Substitutions in a minibinder against a STAS/SEC14 domain-containing protein

The target is a STAS/SEC14 domain-containing protein from Desulfomonile tiedjei.

Target sequence: MIEILDRSEGNILAVRAINKLTEEDYENVLIPKLEALIQTHGSARFLFFMDKDFGGWTSGGFWDYAKFGTKHQNDFDKVAAVGGPKWLEQWMKFKSYFVRAQIKTFPVESLEEAWTWIKS

Starting binder sequence: GEEKEEKLLDKVIELVEKMYPDAEAKKEFEKKVKELKKHAKPSKNLLVAADLIGAAAVANGISDEEVEALMEKAMQ

In silico complex, binder last:
């Protein structure tokens, strides 16, 4: 489940991920909102907060997440991942060499640092 | 170039397929690979390789060390 954070502004979409993320979460919430920001502003910034109650992805949910990032490889300015499994950090570092966006990972306790960075 | 990236993608596909537990899971993985390759341009092969590794981590619960090893092999 996706919670849109009130701090979302301008071309920044900030969300808190709750339990497992599914295809419906991506198709009905994340993809439409991010594509609207890209269309309106030319690019988007995305803050993805994986708090303590984050339970990962369904198989289809991760496929949608991954395909969307690859489809829009040049359409993000900044992507912040806060928390989450350690393998995701390595996965995002690898992708960062091949996309236009600046990508940073932050420990779950460093949400304020991620906010400062995503706005800078 | 593109030929090196395609060989890398094929190597990643081979390594990731081994992580699926049975023949039925491997068949489903192969179907997803075919779909991805239909729409992937050669210039995106490294991103597709990363996507395949991430999907395996989610589907099979692979360890952080295994993900790191696959990413390192993908960069070689």
């Amino acid at each position: 489940m996706i919670e849109i954070l009130d701090r979302s502004e301008g071309n920044i979409l900030a969300v808190r991920a709750i339990n497992k993320l599914t295809e419906e979460d991506y198709e009905n919430v994340l993809i439409p909102k991010l594509e609207a920001l890209i269309q309106t502003h030319g690019s988007a910034r995305f803050l993805f907060f994986m708090d303590k109650d984050f339970g990962g992805w369904t198989s289809g949910g991760f496929w949608d997440y991954a395909k969307f990032g690859t489809k829009h490889q040049n359409d993000f300015d900044k992507v912040a991942a806060v928390g989450g499994p350690k393998w995701l950090e390595q996965w995002m570092k690898f992708k960062s060499y091949f996309v236009r966006a600046q990508i940073k990972t932050f420990p779950v306790e460093s949400l304020e640092e991620a906010w400062t960075w995503i706005k800078s | 170039g593109e030929e090196k990236e395609e060989k890398l993608l094929d190597k990643v596909i081979e390594l990731v397929e081994k992580m699926y537990p049975d023949a039925e899971a491997k068949k489903e993985f192969e179907k997803k690979v075919k779909e991805l390759k239909k729409h992937a341009k050669p210039s995106k092969n490294l991103l597709v390789a990363a996507d395949l590794i991430g999907a395996a981590a989610v589907a099979n619960g692979i360890s952080d060390e295994e993900v790191e090893a696959l990413m390192e092999k993908a960069m070689q």

All structures and outcomes described here are computed predictions, and none has been verified by measurement.

Round 1 changes Gly54 to Glu, Ala57 to Pro, Asp64 to Gly and Glu68 to Ser in the starting binder, which serves as the first reference. Predicted affinity is much lower. In the reference, these positions in helices 3 and 4 face the target around Trp87, but the variant cannot be placed reliably. A proline within a helix and a charge beside aromatic rings are both plausible causes.

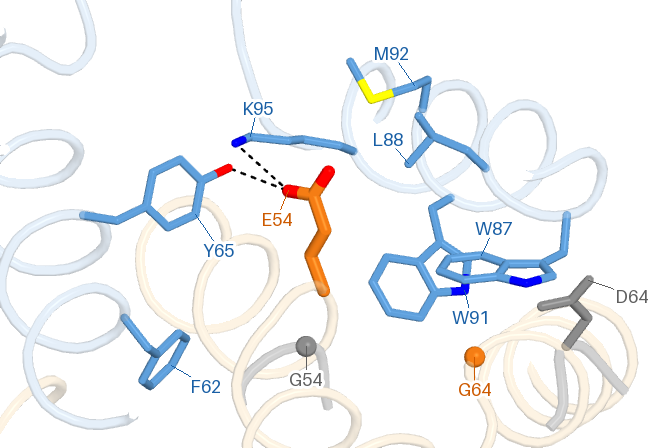
Gly54 to Glu and Asp64 to Gly, with old side chains in gray, new ones in orange and target residues, including Phe62, Trp87 and Trp91, in blue. The close-ups each come from a single predicted structure, whose polar contacts are dashed; a bond that most other predictions lack is treated as absent in the text.

Round 2 changes Lys32 to Phe in helix 2, which is predicted to be severely damaging. The lysine lies against target Trp63, whereas the variant has no dependable binding geometry. Although two aromatic rings might seem a natural pair, this site may need a flexible or polar side chain.

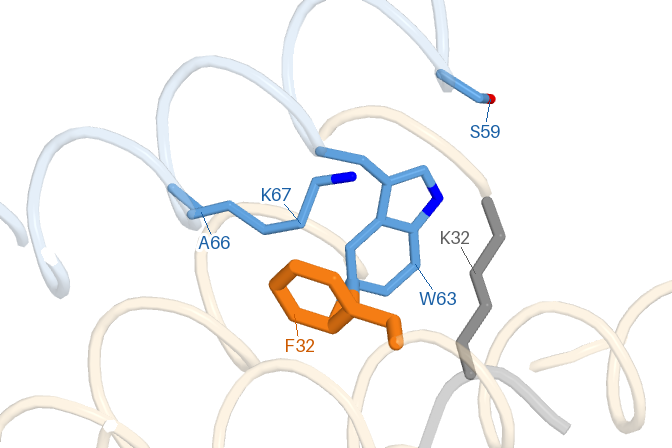
Lys32 to Phe, with target Trp63 and Lys67.

In round 3, Ala50 to Val, Asp51 to Leu, Glu68 to Asp and Ala74 to Gly are together expected to reduce affinity. Binder Asp51, in helix 3, forms a hydrogen bond to target Thr70 and a salt bridge to target Lys95. Leucine can make neither, which may contribute, but the new complex is too uncertain to inspect.

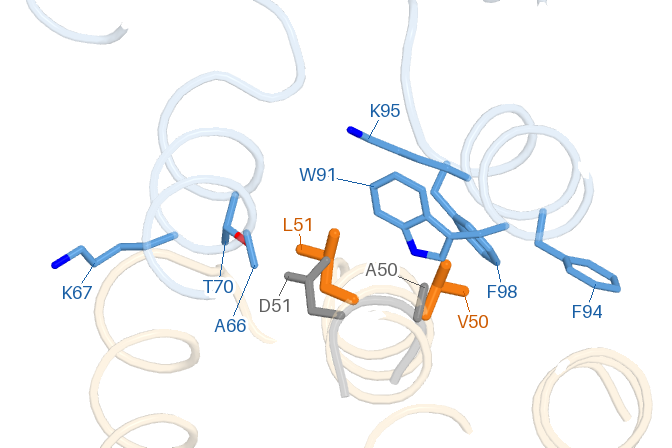
Asp51 to Leu and Ala50 to Val, with target Thr70, Trp91, Phe94 and Lys95.

Round 4 combines Leu36 to Tyr, Asp51 to Met, Met71 to Val and Met75 to Phe. The modelled interaction gets much weaker. Originally Leu36 rests on target Trp63 and Lys67, and both helix 4 methionines meet target Phe94. The substitutions reshape these side chains and again remove the polar group at position 51, but without a trustworthy complex the cause stays open.

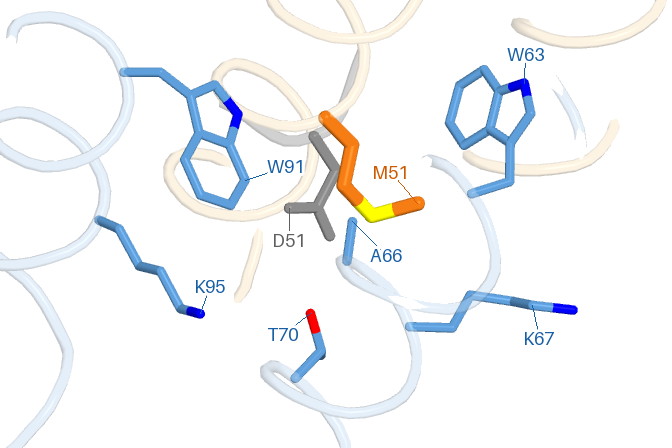
Asp51 to Met, with target Ala66, Thr70 and Lys95.

Round 5 tries Leu36 to Asn, Asp51 to Glu, Ala74 to Lys and Met75 to Lys, and predicted affinity is far lower. No reliable arrangement emerges. Position 51 keeps its charge, but three nonpolar contact residues become polar or charged. The two lysines are probably poor replacements for the residues covering target Phe94.

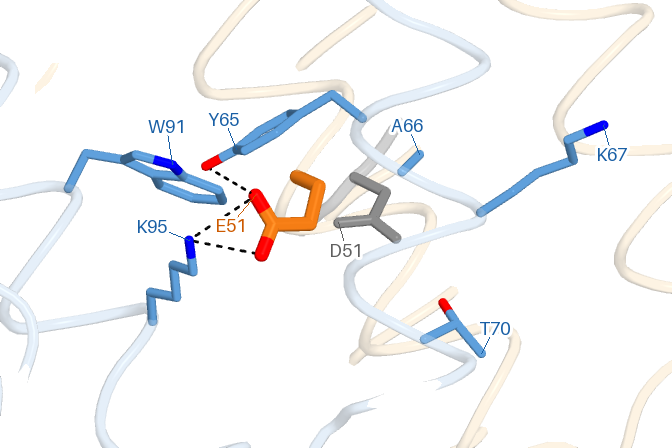
Asp51 to Glu, with target Thr70, Trp91 and Lys95.

Round 6 pairs Gly54 to Val with Glu68 to His and is predicted to weaken binding greatly. Gly54 only grazes target Phe62, Trp87 and Trp91, while Glu68 meets target Gln90. The variant's placement is uncertain. There may be little room for a side chain at position 54, as round 1 also suggests, although both rounds alter Glu68 too.

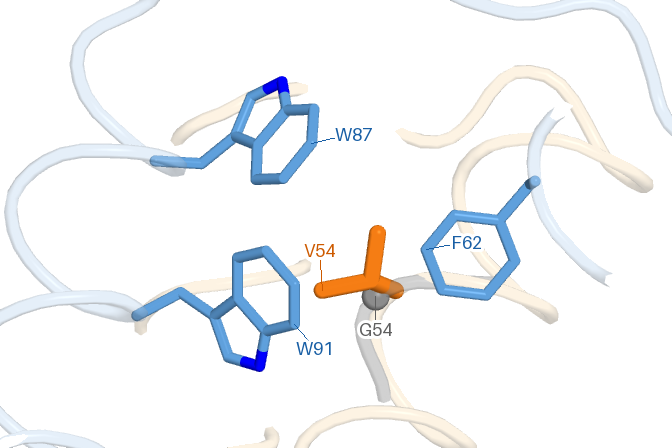
Gly54 to Val, with target Phe62, Trp87 and Trp91.

Round 7 changes Asp51 to His, and the modelled interaction gets much stronger. Histidine gives up the salt bridge to target Lys95 but keeps a hydrogen bond to Thr70, adds one to the backbone of Ala66, and nestles among Ala66, Gly69, Thr70, Trp91 and Lys95. Elsewhere, binder Phe29, Leu36 and Ala55 gain contacts, while Leu47 loses target Phe98. The site seems to reward a ring that both fills space and forms hydrogen bonds, a combination that Asp, Glu, Leu and Met lack. This design becomes the reference.

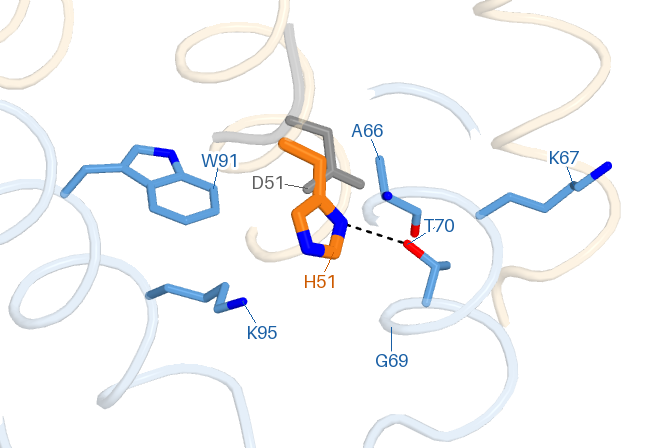
Asp51 to His, with target Ala66, Gly69, Thr70, Trp91 and Lys95.

Round 8 introduces Tyr20 to Phe, in a loop, and Glu68 to Lys. The pair is expected to reduce affinity sharply. Position 20 loses a faint contact with target Trp63, position 68 is marginal to target Gln90 both before and after, and binder Leu47 regains target Phe98. These small differences do not explain the loss.

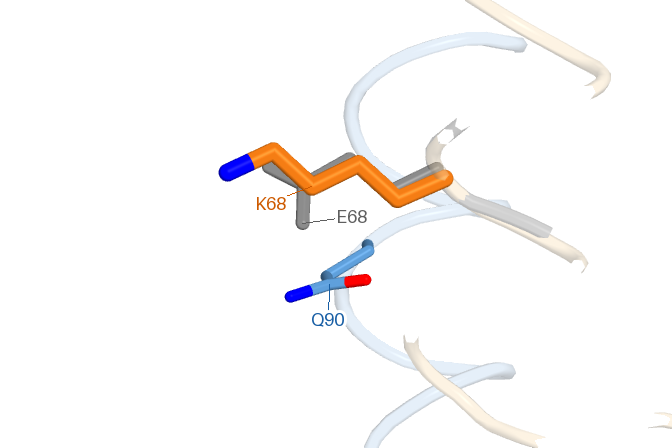
Glu68 to Lys, with target Gln90.

In round 9, Leu36 to Arg and Leu46 to Val are predicted to be highly damaging. Leu36 lies against target Lys67 and Thr70, and Leu46 against target Phe98, but the variant's contacts cannot be assigned with confidence. Arginine may be repelled by the target lysine, and the shorter valine may fail to reach the ring.

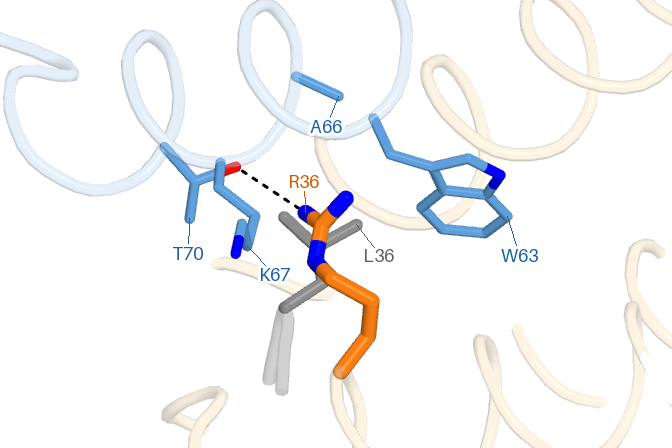
Leu36 to Arg, with target Trp63, Lys67 and Thr70.

Round 10 changes Lys32 to Arg and Asp64 to Ala, and predicted affinity is higher. Arg32 stays against target Trp63 and adds a salt bridge to target Glu23. Ala64 loses a hydrogen bond to the backbone of target Trp87 but still touches that residue and Lys86, and binder Leu47 recovers target Phe98. Arginine plausibly suits its site by keeping lysine's flexibility and charge with more reach, though either substitution could supply the gain. Both are carried forward.

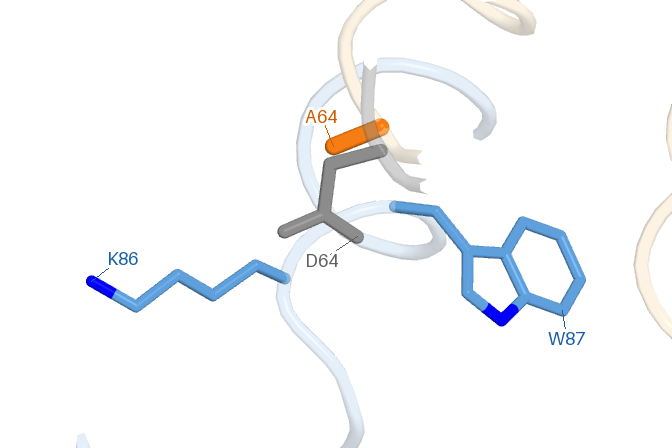
Asp64 to Ala, with target Lys86 and Trp87.

Round 11, with Ala59 to Glu and Met71 to Ser, is predicted to strengthen binding. Where alanine only brushes target Ser59, Glu59 in helix 3 forms hydrogen bonds to target Ser59 and Trp63. Ser71 keeps methionine's contact with target Phe94 but gives up Gln90 and Trp91. Binder Ile53 now meets target Trp91 and Phe94, and Ala50 meets target Phe98, perhaps because the smaller serine lets helix 3 settle closer. Although Arg32 loses its salt bridge, this is the new reference.

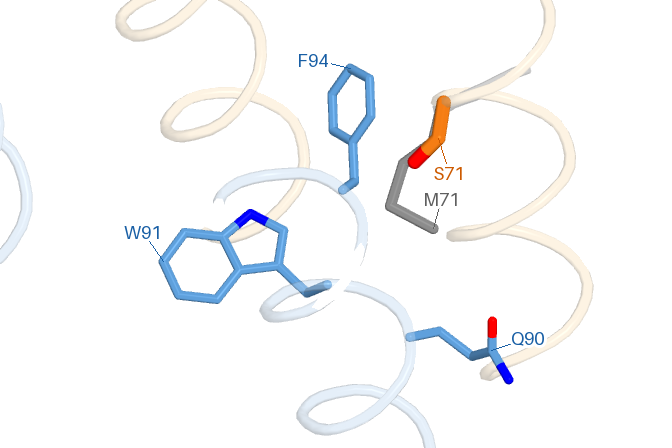
Met71 to Ser, with target Gln90, Trp91 and Phe94.

Round 12 changes Leu36 to Phe and Ala55 to Trp. The modelled interaction gets far weaker. Both retain their contacts, with Phe36 adding target Thr70 and Trp55 adding hydrogen bonds to target Ser59. However, target Trp63 loses its contacts with binder Phe29 and Leu52 and its hydrogen bond to Glu59, gaining only Glu35. The larger rings appear to disturb their neighbours' fit around that tryptophan.

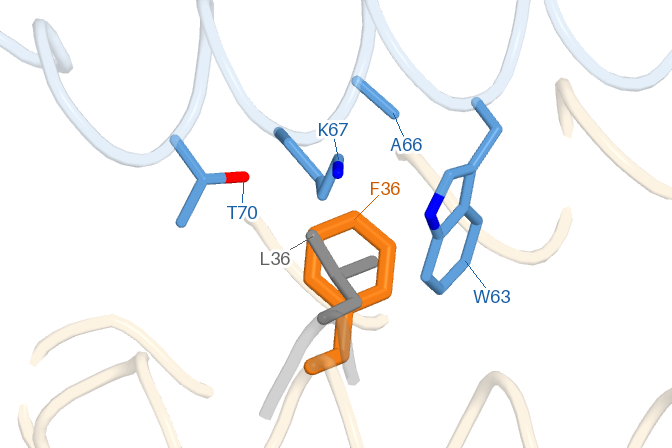
Leu36 to Phe, with target Trp63, Ala66, Lys67 and Thr70.

Round 13 brings together Lys44 to Trp, Val48 to Ser, Glu59 to Tyr and Ser63 to Ala, and is expected to reduce affinity greatly. In the loop before helix 3, Trp44 trades hydrogen bonds to the backbone of target Thr70 and Lys71 for one to Gln73. Tyr59 makes no lasting contact, and binder positions 48 and 63 remain peripheral. The lost hydrogen bonds at positions 44 and 59 may outweigh the return of Arg32's salt bridge.

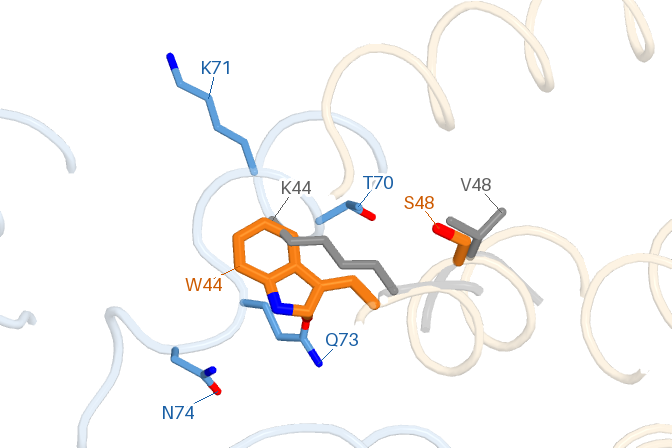
Lys44 to Trp and Val48 to Ser, with target Thr70, Lys71 and Gln73.

Round 14 brings together Ala23 to Pro, Val33 to Ala, Lys44 to Gln and Ala55 to Val, a set predicted to be advantageous. Gln44 keeps the hydrogen bond to the backbone of target Thr70 and exchanges that to Lys71 for one to Gln73. Val55 meets target Phe62 and Trp63 as alanine does, possibly filling the space better without tryptophan's bulk. Positions 23 and 33 in helix 2 make little or no contact, and binder Leu47 loses target Val99. No single substitution can be credited, and all four enter the reference.

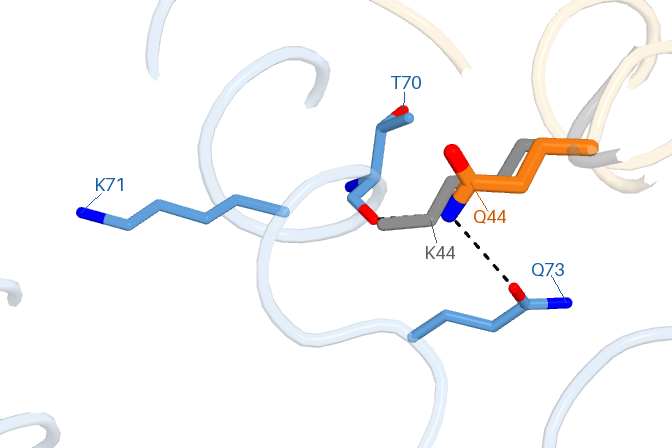
Lys44 to Gln, with target Thr70, Lys71 and Gln73.

With Ala57 to Met and Ala74 to Trp in round 15, predicted affinity is lower. The larger residues keep the same target partners, Trp87 and Phe94 respectively. Binder Leu47 regains target Val99, but Leu36 loses target Ala66 and Ile53 loses target Trp91, suggesting that the added bulk shifts the fit elsewhere.

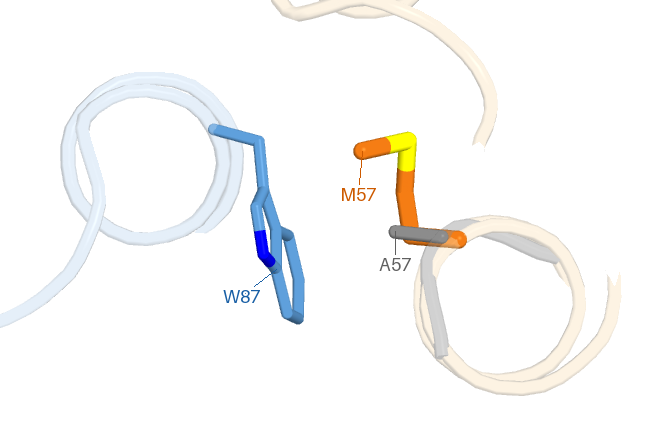
Ala57 to Met, with target Trp87.

Round 16 changes Ala74 to Leu, which is predicted to be tolerated, with binding about the same. Leucine touches target Phe94 just as alanine does, so extra nonpolar surface here seems to offer little. The reference keeps alanine.

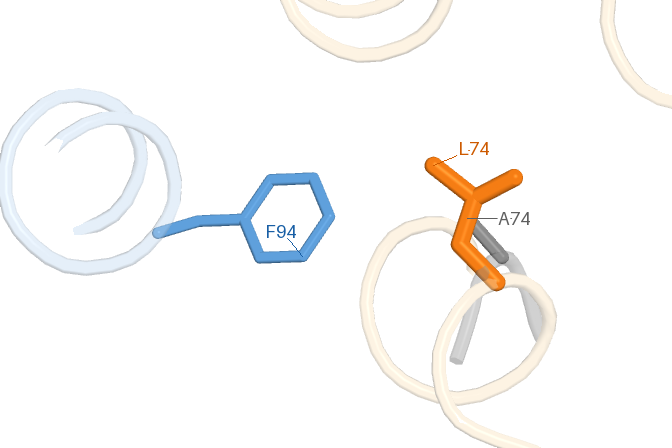
Ala74 to Leu, with target Phe94.

Round 17 combines Arg32 to Glu, Ala40 to Arg, Leu47 to Glu and Ser63 to Gly, and is predicted to weaken binding. Glu32 stays on target Trp63 and gains a salt bridge to target Lys67. However, position 47 loses target Lys95, and binder Ala64 loses target Trp87, while the binder's loop positions 40 and 63 make little or no contact. A carboxylate beside target Phe98 is probably a poor substitute for leucine, though its effect is not isolated.

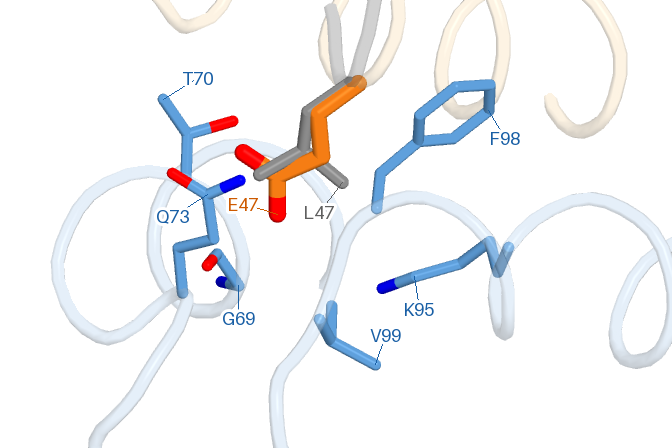
Leu47 to Glu, with target Gln73, Lys95 and Phe98.

The best design is the reference from round 14, which has a confidently modelled interface and much higher predicted affinity than the start. Its new residues are Pro23, Arg32, Ala33, Gln44, His51, Val55, Glu59, Ala64 and Ser71.

Final binder sequence: GEEKEEKLLDKVIELVEKMYPDPEAKKEFEKRAKELKKHAKPSQNLLVAAHLIGVAAVENGISAEEVEALSEKAMQ

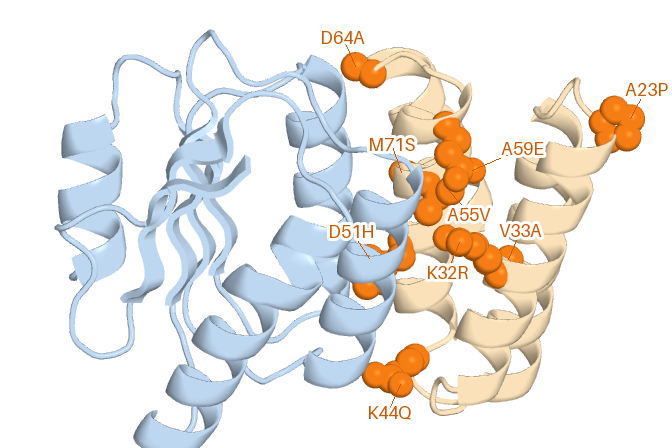
The final complex, with the target in pale blue, the binder in pale orange and side chains that differ from the start as orange spheres.

The predictions favor a binder that lays a largely nonpolar face of helix 3 across the target's aromatic residues. Binder Leu46 and Leu47 cover target Phe98, Ala50 and Ile53 meet target Trp91 and Phe94, Leu52 and Val55 meet target Trp63, and Ala57 and Val58 meet target Trp87. Helix 2 supports this face with Phe29, Leu36 and a long, flexible Arg32, while small residues suffice at positions 64, 71 and 74 of helix 4. The clearest single preference is histidine at position 51, which combines close packing with hydrogen bonds around target Ala66 and Thr70. Hydrogen bonding from binder Gln44 and Glu59 also appears favorable, though each arrives with other substitutions.

The predictions disfavor phenylalanine at binder position 32. With less certainty, because the evidence comes from combined substitutions, they also argue against replacing Leu36, Gly54 or Glu68, putting proline within helix 3, placing charge at position 47 or against target Phe94, and adding large rings at positions 44, 55 and 59. Side chains that fit the available space and preserve their neighbours' contacts tend to fare better than those that simply add bulk.